# Designing a minibinder against an S18 acetyltransferase

The target is ribosomal protein S18-alanine N-acetyltransferase from Oceanospirillaceae, possibly a single domain of it.

Target sequence: METSSSIKKRPIDCTVRFAQKSDLNDILRVEQTGYPFPWSQGVFQDCFKPNYYFLVLESSAIGLMGYSVVSNIVGEAHLLNICIDDKFREQGFGQYLLEQTIAHCISDACELMLLEVRVSNGSAIHLYQKLGFTELGIRKNYYPGEGGREDALVLQLPLIQTKIDERV

The binder is a helical minibinder of 70 residues.

Starting sequence: MVKSRRSRRLLRKAYRFLRKQGFSPMPGFKPSVSKDELAEMVYEVLSDYGPSEEELEEYVEILISVFYPR

Modelled complex:
Amino acid sequence: METSSSIKKRPIDCTVRFAQKSDLNDILRVEQTGYPFPWSQGVFQDCFKPNYYFLVLESSAIGLMGYSVVSNIVGEAHLLNICIDDKFREQGFGQYLLEQTIAHCISDACELMLLEVRVSNGSAIHLYQKLGFTELGIRKNYYPGEGGREDALVLQLPLIQTKIDERV
Amino acid sequence: MVKSRRSRRLLRKAYRFLRKQGFSPMPGFKPSVSKDELAEMVYEVLSDYGPSEEELEEYVEILISVFYPR
Repeated sequence: METSSSIKKRPIDCTVRFAQKSDLNDILRVEQTGYPFPWSQGVFQDCFKPNYYFLVLESSAIGLMGYSVVSNIVGEAHLLNICIDDKFREQGFGQYLLEQTIAHCISDACELMLLEVRVSNGSAIHLYQKLGFTELGIRKNYYPGEGGREDALVLQLPLIQTKIDERV
Repeated sequence: MVKSRRSRRLLRKAYRFLRKQGFSPMPGFKPSVSKDELAEMVYEVLSDYGPSEEELEEYVEILISVFYPR
């Protein structure tokens, strides 16, 4: 039993906020820990445009720990990037950041979230399915790779189901 | 009113058609076709759904702002 008392969730004081341009150096360092084909600085700079939700996960004790990028076009959200610094992986921070990202999309009246993920990325697929994403299809040869291109699994999550919490 | 929800649905249909044609929501994506060609694609895909000329122009302007920033 990891914790017998109810204080196990003790706190890293983490928050999710909109990214600022002053975050870019930290974002670029984290990006390089997560991807064989990292986004460039120019790509991240484009994420400050109005149709993107560019969010960071940070702690006052640690600093920047991760980020996410979503495009919202006509209520169709696309999760384009989500990354946690490799030092903090497998500790629930990726799930937390994704949950907060989804909550922002819901509050902005998004109706659906879509993403693509390499078919080989089993840990990300597992996380997405745990949160209710389901398969929509496969995009063949979508991603670059060293030995040739790799398929993408397309996943979807309906977002309009939040009205269960109605007042009586 | 009703046209507002219908307009969003039609705009989304046009957006999904553009994605099938290779348009991407990725930051840094640069279209290979002109704004006029995008407009023609939107008019073609929505022609059977009955939007007015003014509605079509509005949808095109929105999609241009998404894919041709500045």

The target's site includes strand residues Y52, I73, E76, H78 and L80, helix residues V43, D46 and C47, and loop residues W39, V74 and E111. All structures and changes in binding described here are predictions, not measurements.

Each step makes replacements in the binder and is compared with the baseline, the best design up to then.

## Step 1

Q: What does P25Y do in the binder's loop?

A: It is predicted to impair binding. The proline lies against target H78, and its backbone hydrogen-bonds to target Y52. Tyrosine reaches target L80 and hydrogen-bonds to H78 and E116, but the Y52 bond disappears, as does the salt bridge from binder R8 to target E111. Proline's rigidity may be what positions the loop.

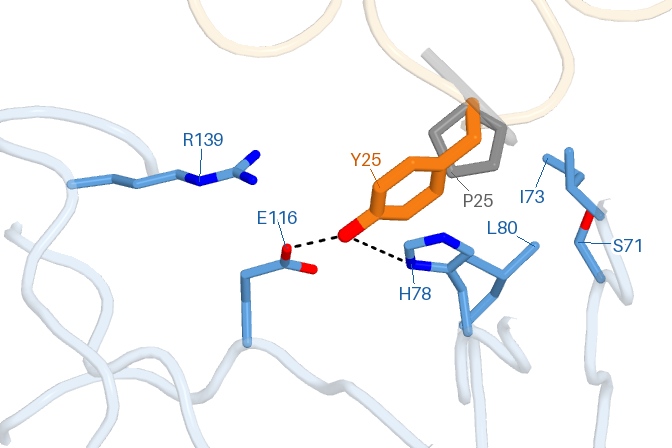
P25Y near target H78, L80 and E116, with the old side chain gray, the new one orange and target residues blue. Only one of the repeated predictions is pictured each time, with dashes for its possible hydrogen bonds; the text goes by what most predictions agree on, which may be fewer bonds.

## Step 2

Q: How does P25F fare at the same position?

A: The predicted effect is strongly negative. Phenylalanine contacts target H78 and L80 but also gives up the Y52 bond, and it has no hydroxyl to compensate. Both results suggest that loop geometry matters more here than added bulk.

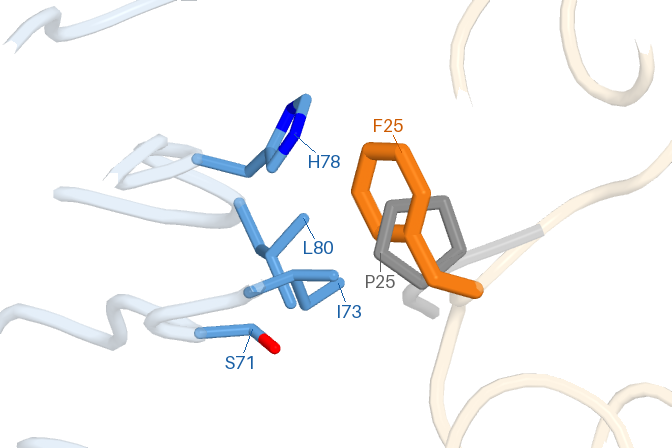
P25F near target H78 and L80.

## Step 3

Q: What follows from R19I/D36E, in helices 1 and 2?

A: Predicted binding is about unchanged. Isoleucine gives up a salt bridge to target E76 and packing against H78, but also removes a positive charge near target R139, so the effects may cancel. Position 36 has no lasting contact, while binder V66 gains a backbone hydrogen bond to target K49.

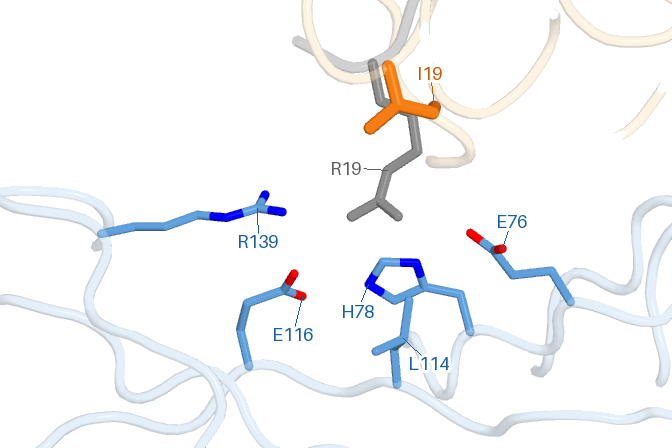
R19I near target E76, H78 and R139.

## Step 4

Q: What about Y15R/P69W, in helix 1 and the tail?

A: The pair underperforms in silico. Arginine forms a salt bridge with target E76 and bonds to the backbone of I73 and V74, while tryptophan settles against target K49. However, the tyrosine's hydrogen bond to target H78 is lost, along with binder R16's bridge to E76 and binder G28's bond to target D46. The two arginines may compete for one carboxylate.

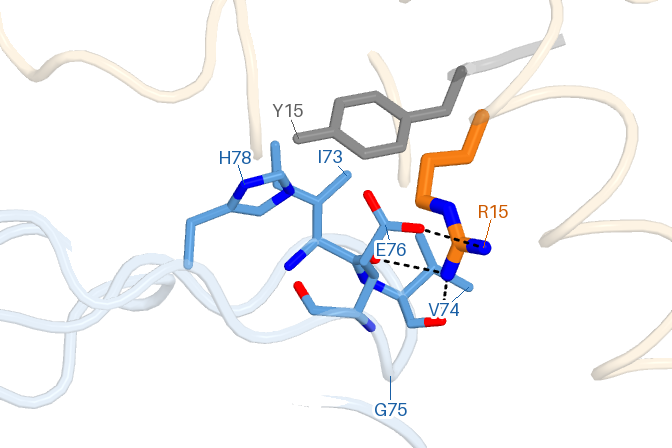
Y15R near target I73, V74, E76 and H78.

## Step 5

Q: Does Y43R/E61Q, in helices 2 and 3, matter?

A: The computed effect is neutral. Neither position keeps contact with the target, before or after, which probably explains the tolerance.

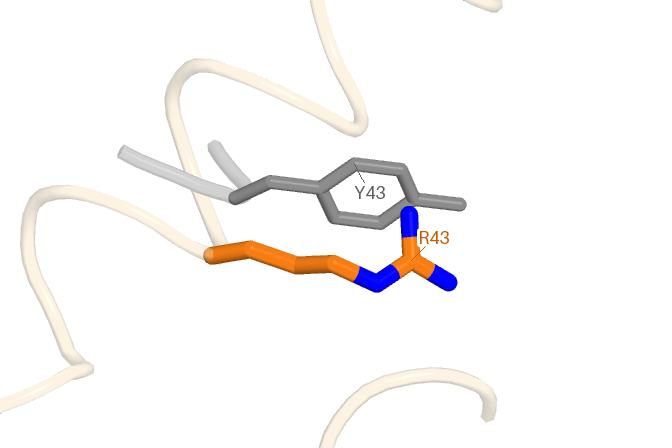
Y43R, with no target residue close enough to draw.

## Step 6

Q: How does R16Y/G28D, in helix 1 and the loop, compare?

A: It is less likely to bind, by the model. Tyrosine trades the salt bridge with target E76 for a hydrogen bond and packing, and binder Y15 stops packing there. Aspartate touches target V43 but loses glycine's backbone bond to D46, an acid that could repel it. Either replacement could be responsible.

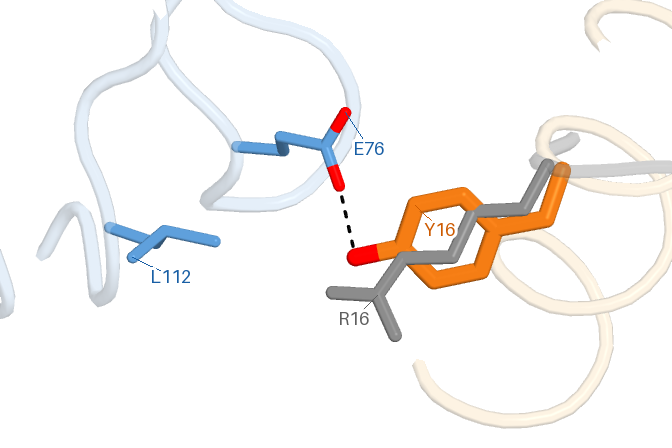
R16Y near target E76 and L112.

## Step 7

Q: What happens with M26I in the loop?

A: It is computed to be unfavorable. Methionine spans target W39 and L80, whereas the shorter, branched isoleucine reaches only L80. Binder P27 also loses W39, and the links from binder Y15 to target H78 and binder R8 to target E111 break. Methionine's flexible reach seems to help seat the binder.

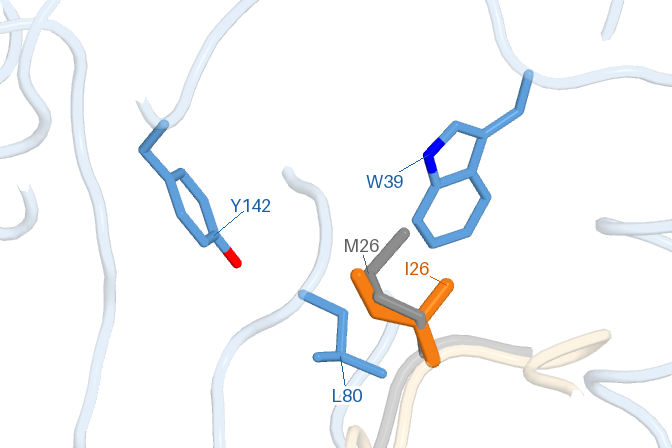
M26I near target W39 and L80.

## Step 8

Q: What is the effect of R8K in helix 1?

A: It performs about equally in silico. Lysine keeps the charge but not the salt bridge to target E111, which suggests this bridge contributes little.

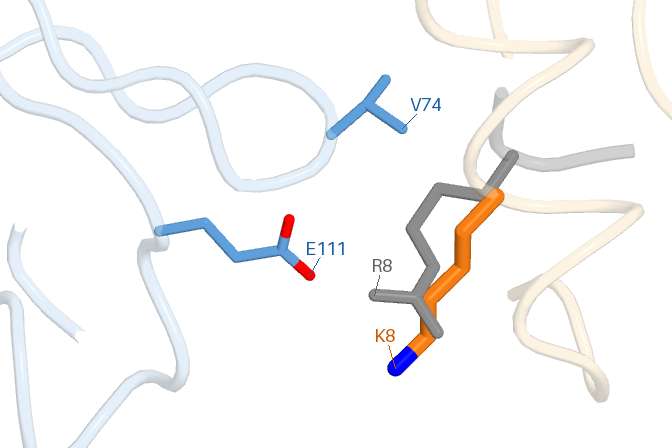
R8K near target V74 and E111.

## Step 9

Q: Where does Y15H/V66L, in helices 1 and 3, lead?

A: The predicted effect is negative. The smaller histidine still touches target I73 but loses E76 and the hydrogen bond to H78. Leucine contacts target N51 instead of I73, exchanging a nonpolar partner for a polar one. Both changes could contribute.

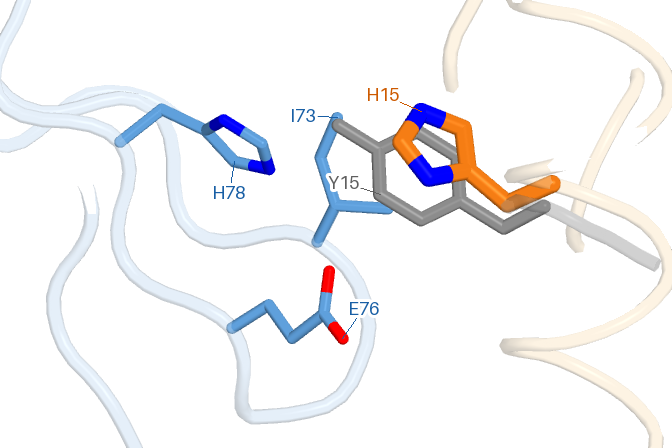
Y15H near target I73, E76 and H78.

## Step 10

Q: What comes of R8M/F67W, in helices 1 and 3?

A: The pair is predicted to improve binding and becomes the baseline. Methionine exchanges the E111 salt bridge for packing on target V74, a natural partner for a nonpolar chain. Position 67 has no stable target contact with either ring. The new packing is a plausible cause, but tryptophan could act through the binder's fold.

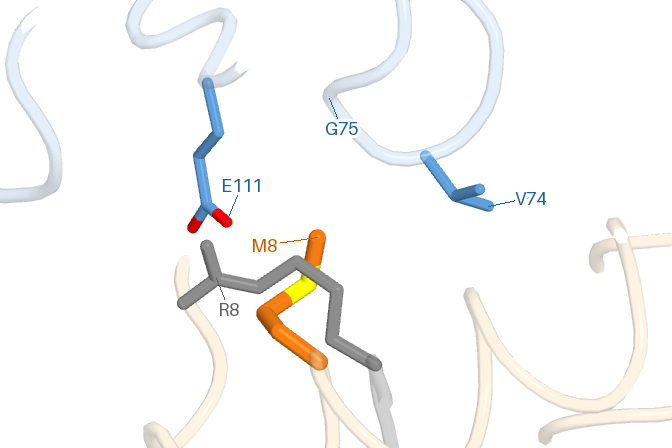
R8M near target V74 and E111.

## Step 11

Q: How does Y15L/E40A, in helices 1 and 2, perform?

A: It underperforms the new baseline in silico. Leucine keeps target I73 and V74 but loses E76 and cannot hydrogen-bond to H78. The binder's loop also loosens, with P27 leaving target W39 and G28 losing target D46. Position 40 stays clear of the target, making leucine the likelier cause.

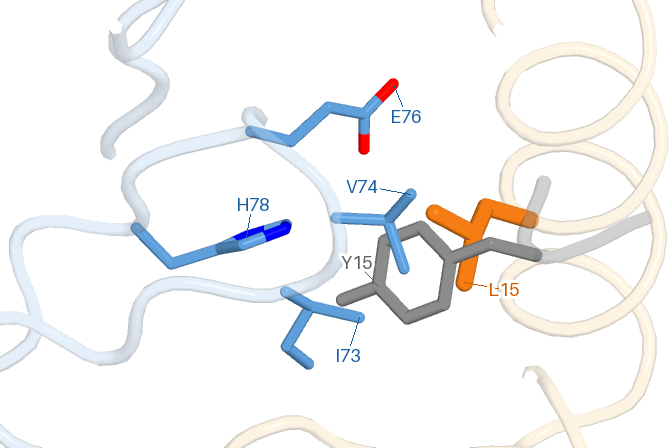
Y15L near target I73, V74, E76 and H78.

## Step 12

Q: What does R12W/R16M do to helix 1?

A: It is computed to be highly unfavorable. In the baseline, R12 forms a salt bridge with target E111 and both packs against and hydrogen-bonds to V74, while R16 pairs with target E76. The variant cannot be placed reliably, so its contacts are unknown. Removing both positive charges opposite these acids is a likely explanation.

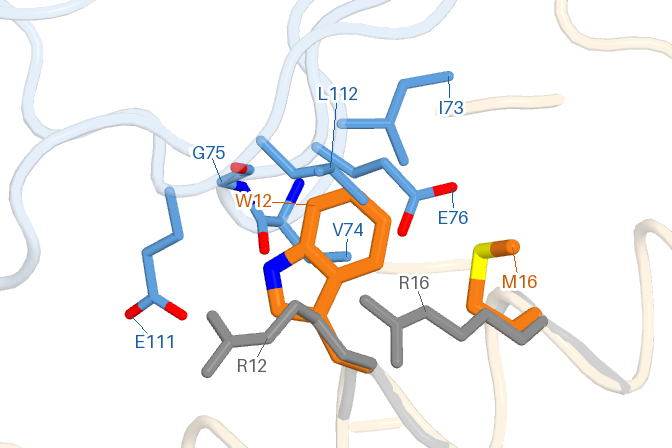
R12W/R16M laid onto the baseline's pose, near target V74, E76 and E111.

## Step 13

Q: And R5P/Y15L, both in helix 1?

A: This is predicted to impair binding. Leucine contacts target I73 and E76, again without the H78 bond. Hydrogen bonds from binder R12, P25 and G28 to target V74, Y52 and D46 vanish too. Position 5 has no lasting target contact, though proline could disturb the helix.

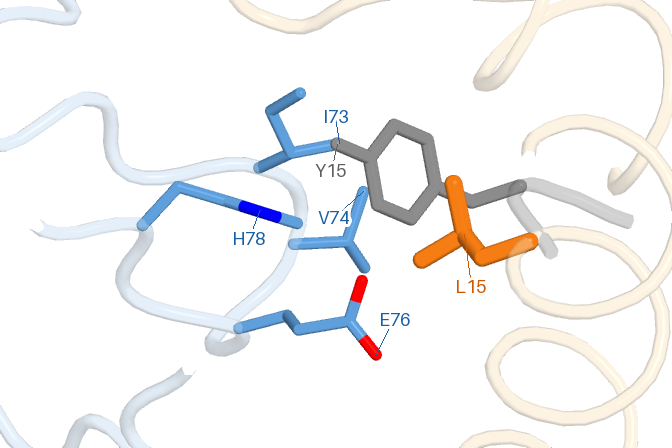
Y15L near target I73, V74, E76 and H78.

## Step 14

Q: How do the neighboring replacements Y15M/R16K turn out?

A: The design is much less likely to bind, by the model. Methionine preserves packing on target I73, V74 and E76 but cannot replace the hydroxyl's bond to H78. Lysine fails to hold E76, and binder G28 loses target D46. Losing two adjacent polar anchors may explain the large drop.

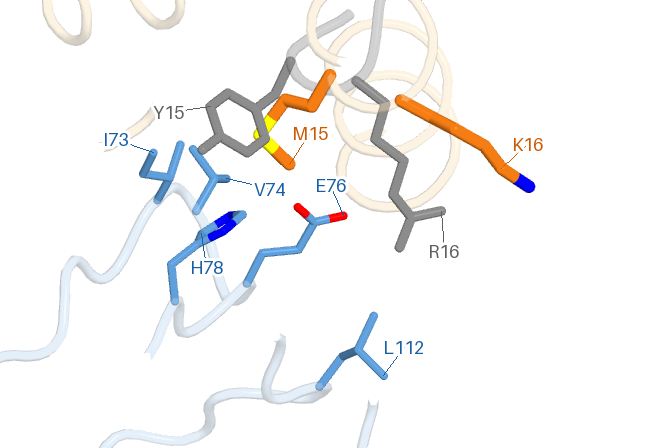
Y15M/R16K near target I73, V74, E76 and H78.

## Step 15

Q: What does L63F do in helix 3?

A: It outperforms the baseline in silico and is carried forward. Leucine only grazes target V74, while the larger phenylalanine packs against it. Fuller nonpolar coverage apparently outweighs the loss of binder R12's hydrogen bond to the V74 backbone.

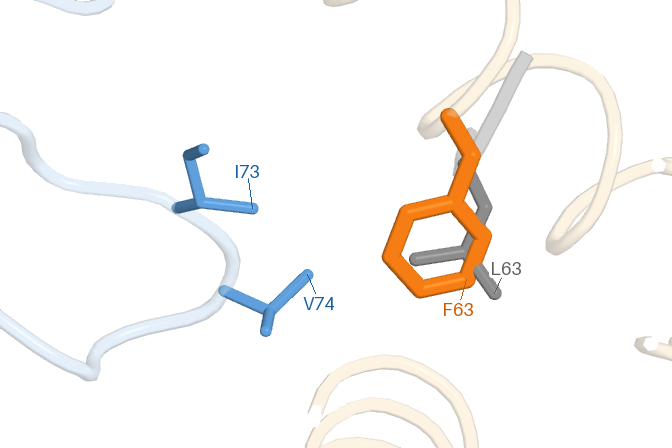
L63F near target I73 and V74.

## Step 16

Q: What is the result of R12E/R19M in helix 1?

A: The pair is computed to be unfavorable. Glutamate replaces the salt bridge to target E111 with a negative charge near both E111 and E76. Methionine loses the hydrogen bond R19 now makes to target H78. Since step 3 tolerated the loss of R19, the charge reversal is the stronger suspect.

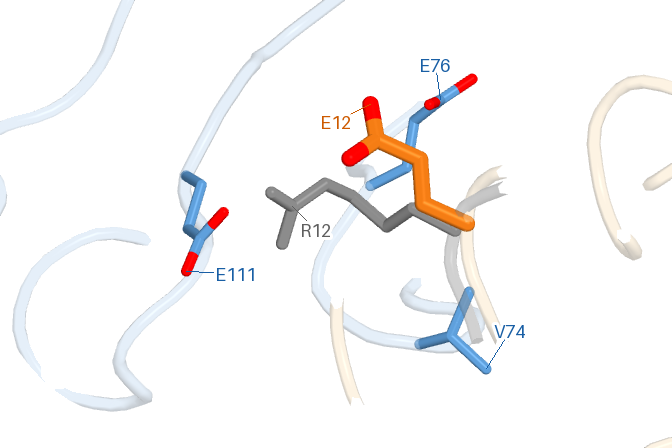
R12E near target V74, E76 and E111.

## Step 17

Q: Does F17Y/V45A, in helices 1 and 2, change anything?

A: Predicted binding stays about level. Neither the old nor the new side chains engage the target steadily, and the baseline is kept.

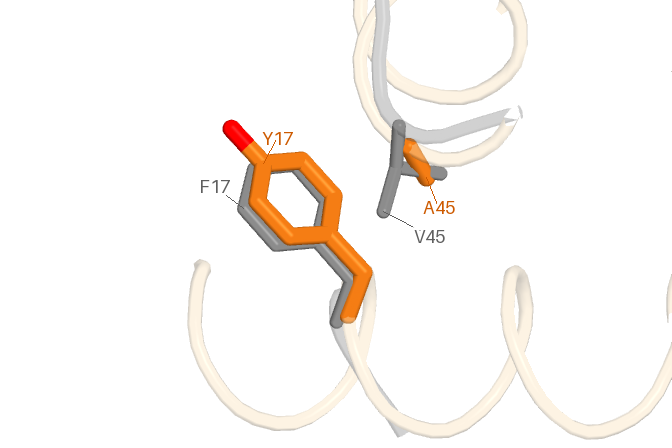
F17Y/V45A, with no target residue close enough to draw.

## Step 18

Q: What does E40A do on its own?

A: The predicted effect is negligible, and it is not kept. Neither side chain holds a target contact. This supports the inference that Y15L caused the decline in step 11.

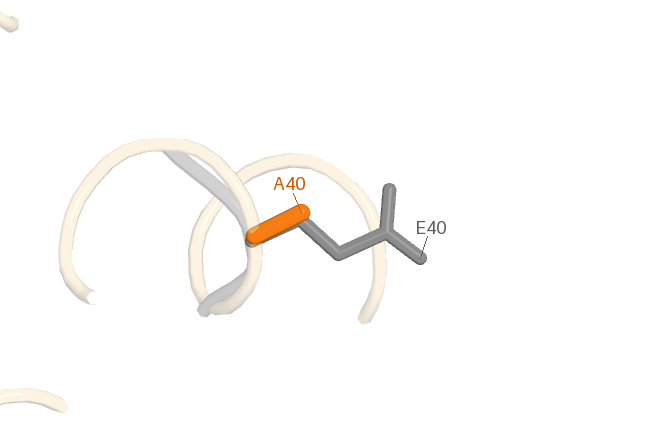
E40A, with no target residue close enough to draw.

## The resulting design

The best design comes from step 15 and carries R8M/L63F/F67W. It is predicted to bind far better than the starting design, and its interface is modelled with confidence.

Final sequence: MVKSRRSMRLLRKAYRFLRKQGFSPMPGFKPSVSKDELAEMVYEVLSDYGPSEEELEEYVEIFISVWYPR

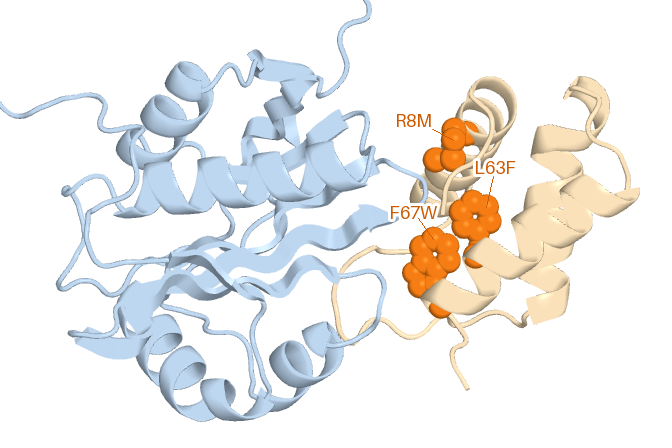
The final complex, with the target pale blue, the binder pale orange and the side chains that differ from the start as orange spheres.

## What this target wants from a binder

The predictions favor nonpolar coverage of target V74, supplied by binder M8, L11 and F63, with V66 on the adjacent I73. Of these contacts, only the gain from F63 is shown in isolation.

In helix 1, they favor tyrosine at position 15, whose ring lies across the target's strand while its hydroxyl bonds to H78. Every variant lacking it fares worse, though each has a second replacement. Arginines at 12 and 16 suit target E111 and E76, whereas those at 8 and 19 appear dispensable.

In the binder's loop, the model favors proline at 25 for the backbone bond to target Y52, and methionine at 26 to span W39 and L80. P27, never replaced, nestles among target W39, V43, D46, C47 and Y52, and G28 bonds to D46 through its backbone.

The predictions argue against aromatic rings at 25, isoleucine at 26, removing the arginines at 12 and 16, and probably acidic side chains at 12 or 28. Replacements away from the interface mostly leave predicted binding unchanged.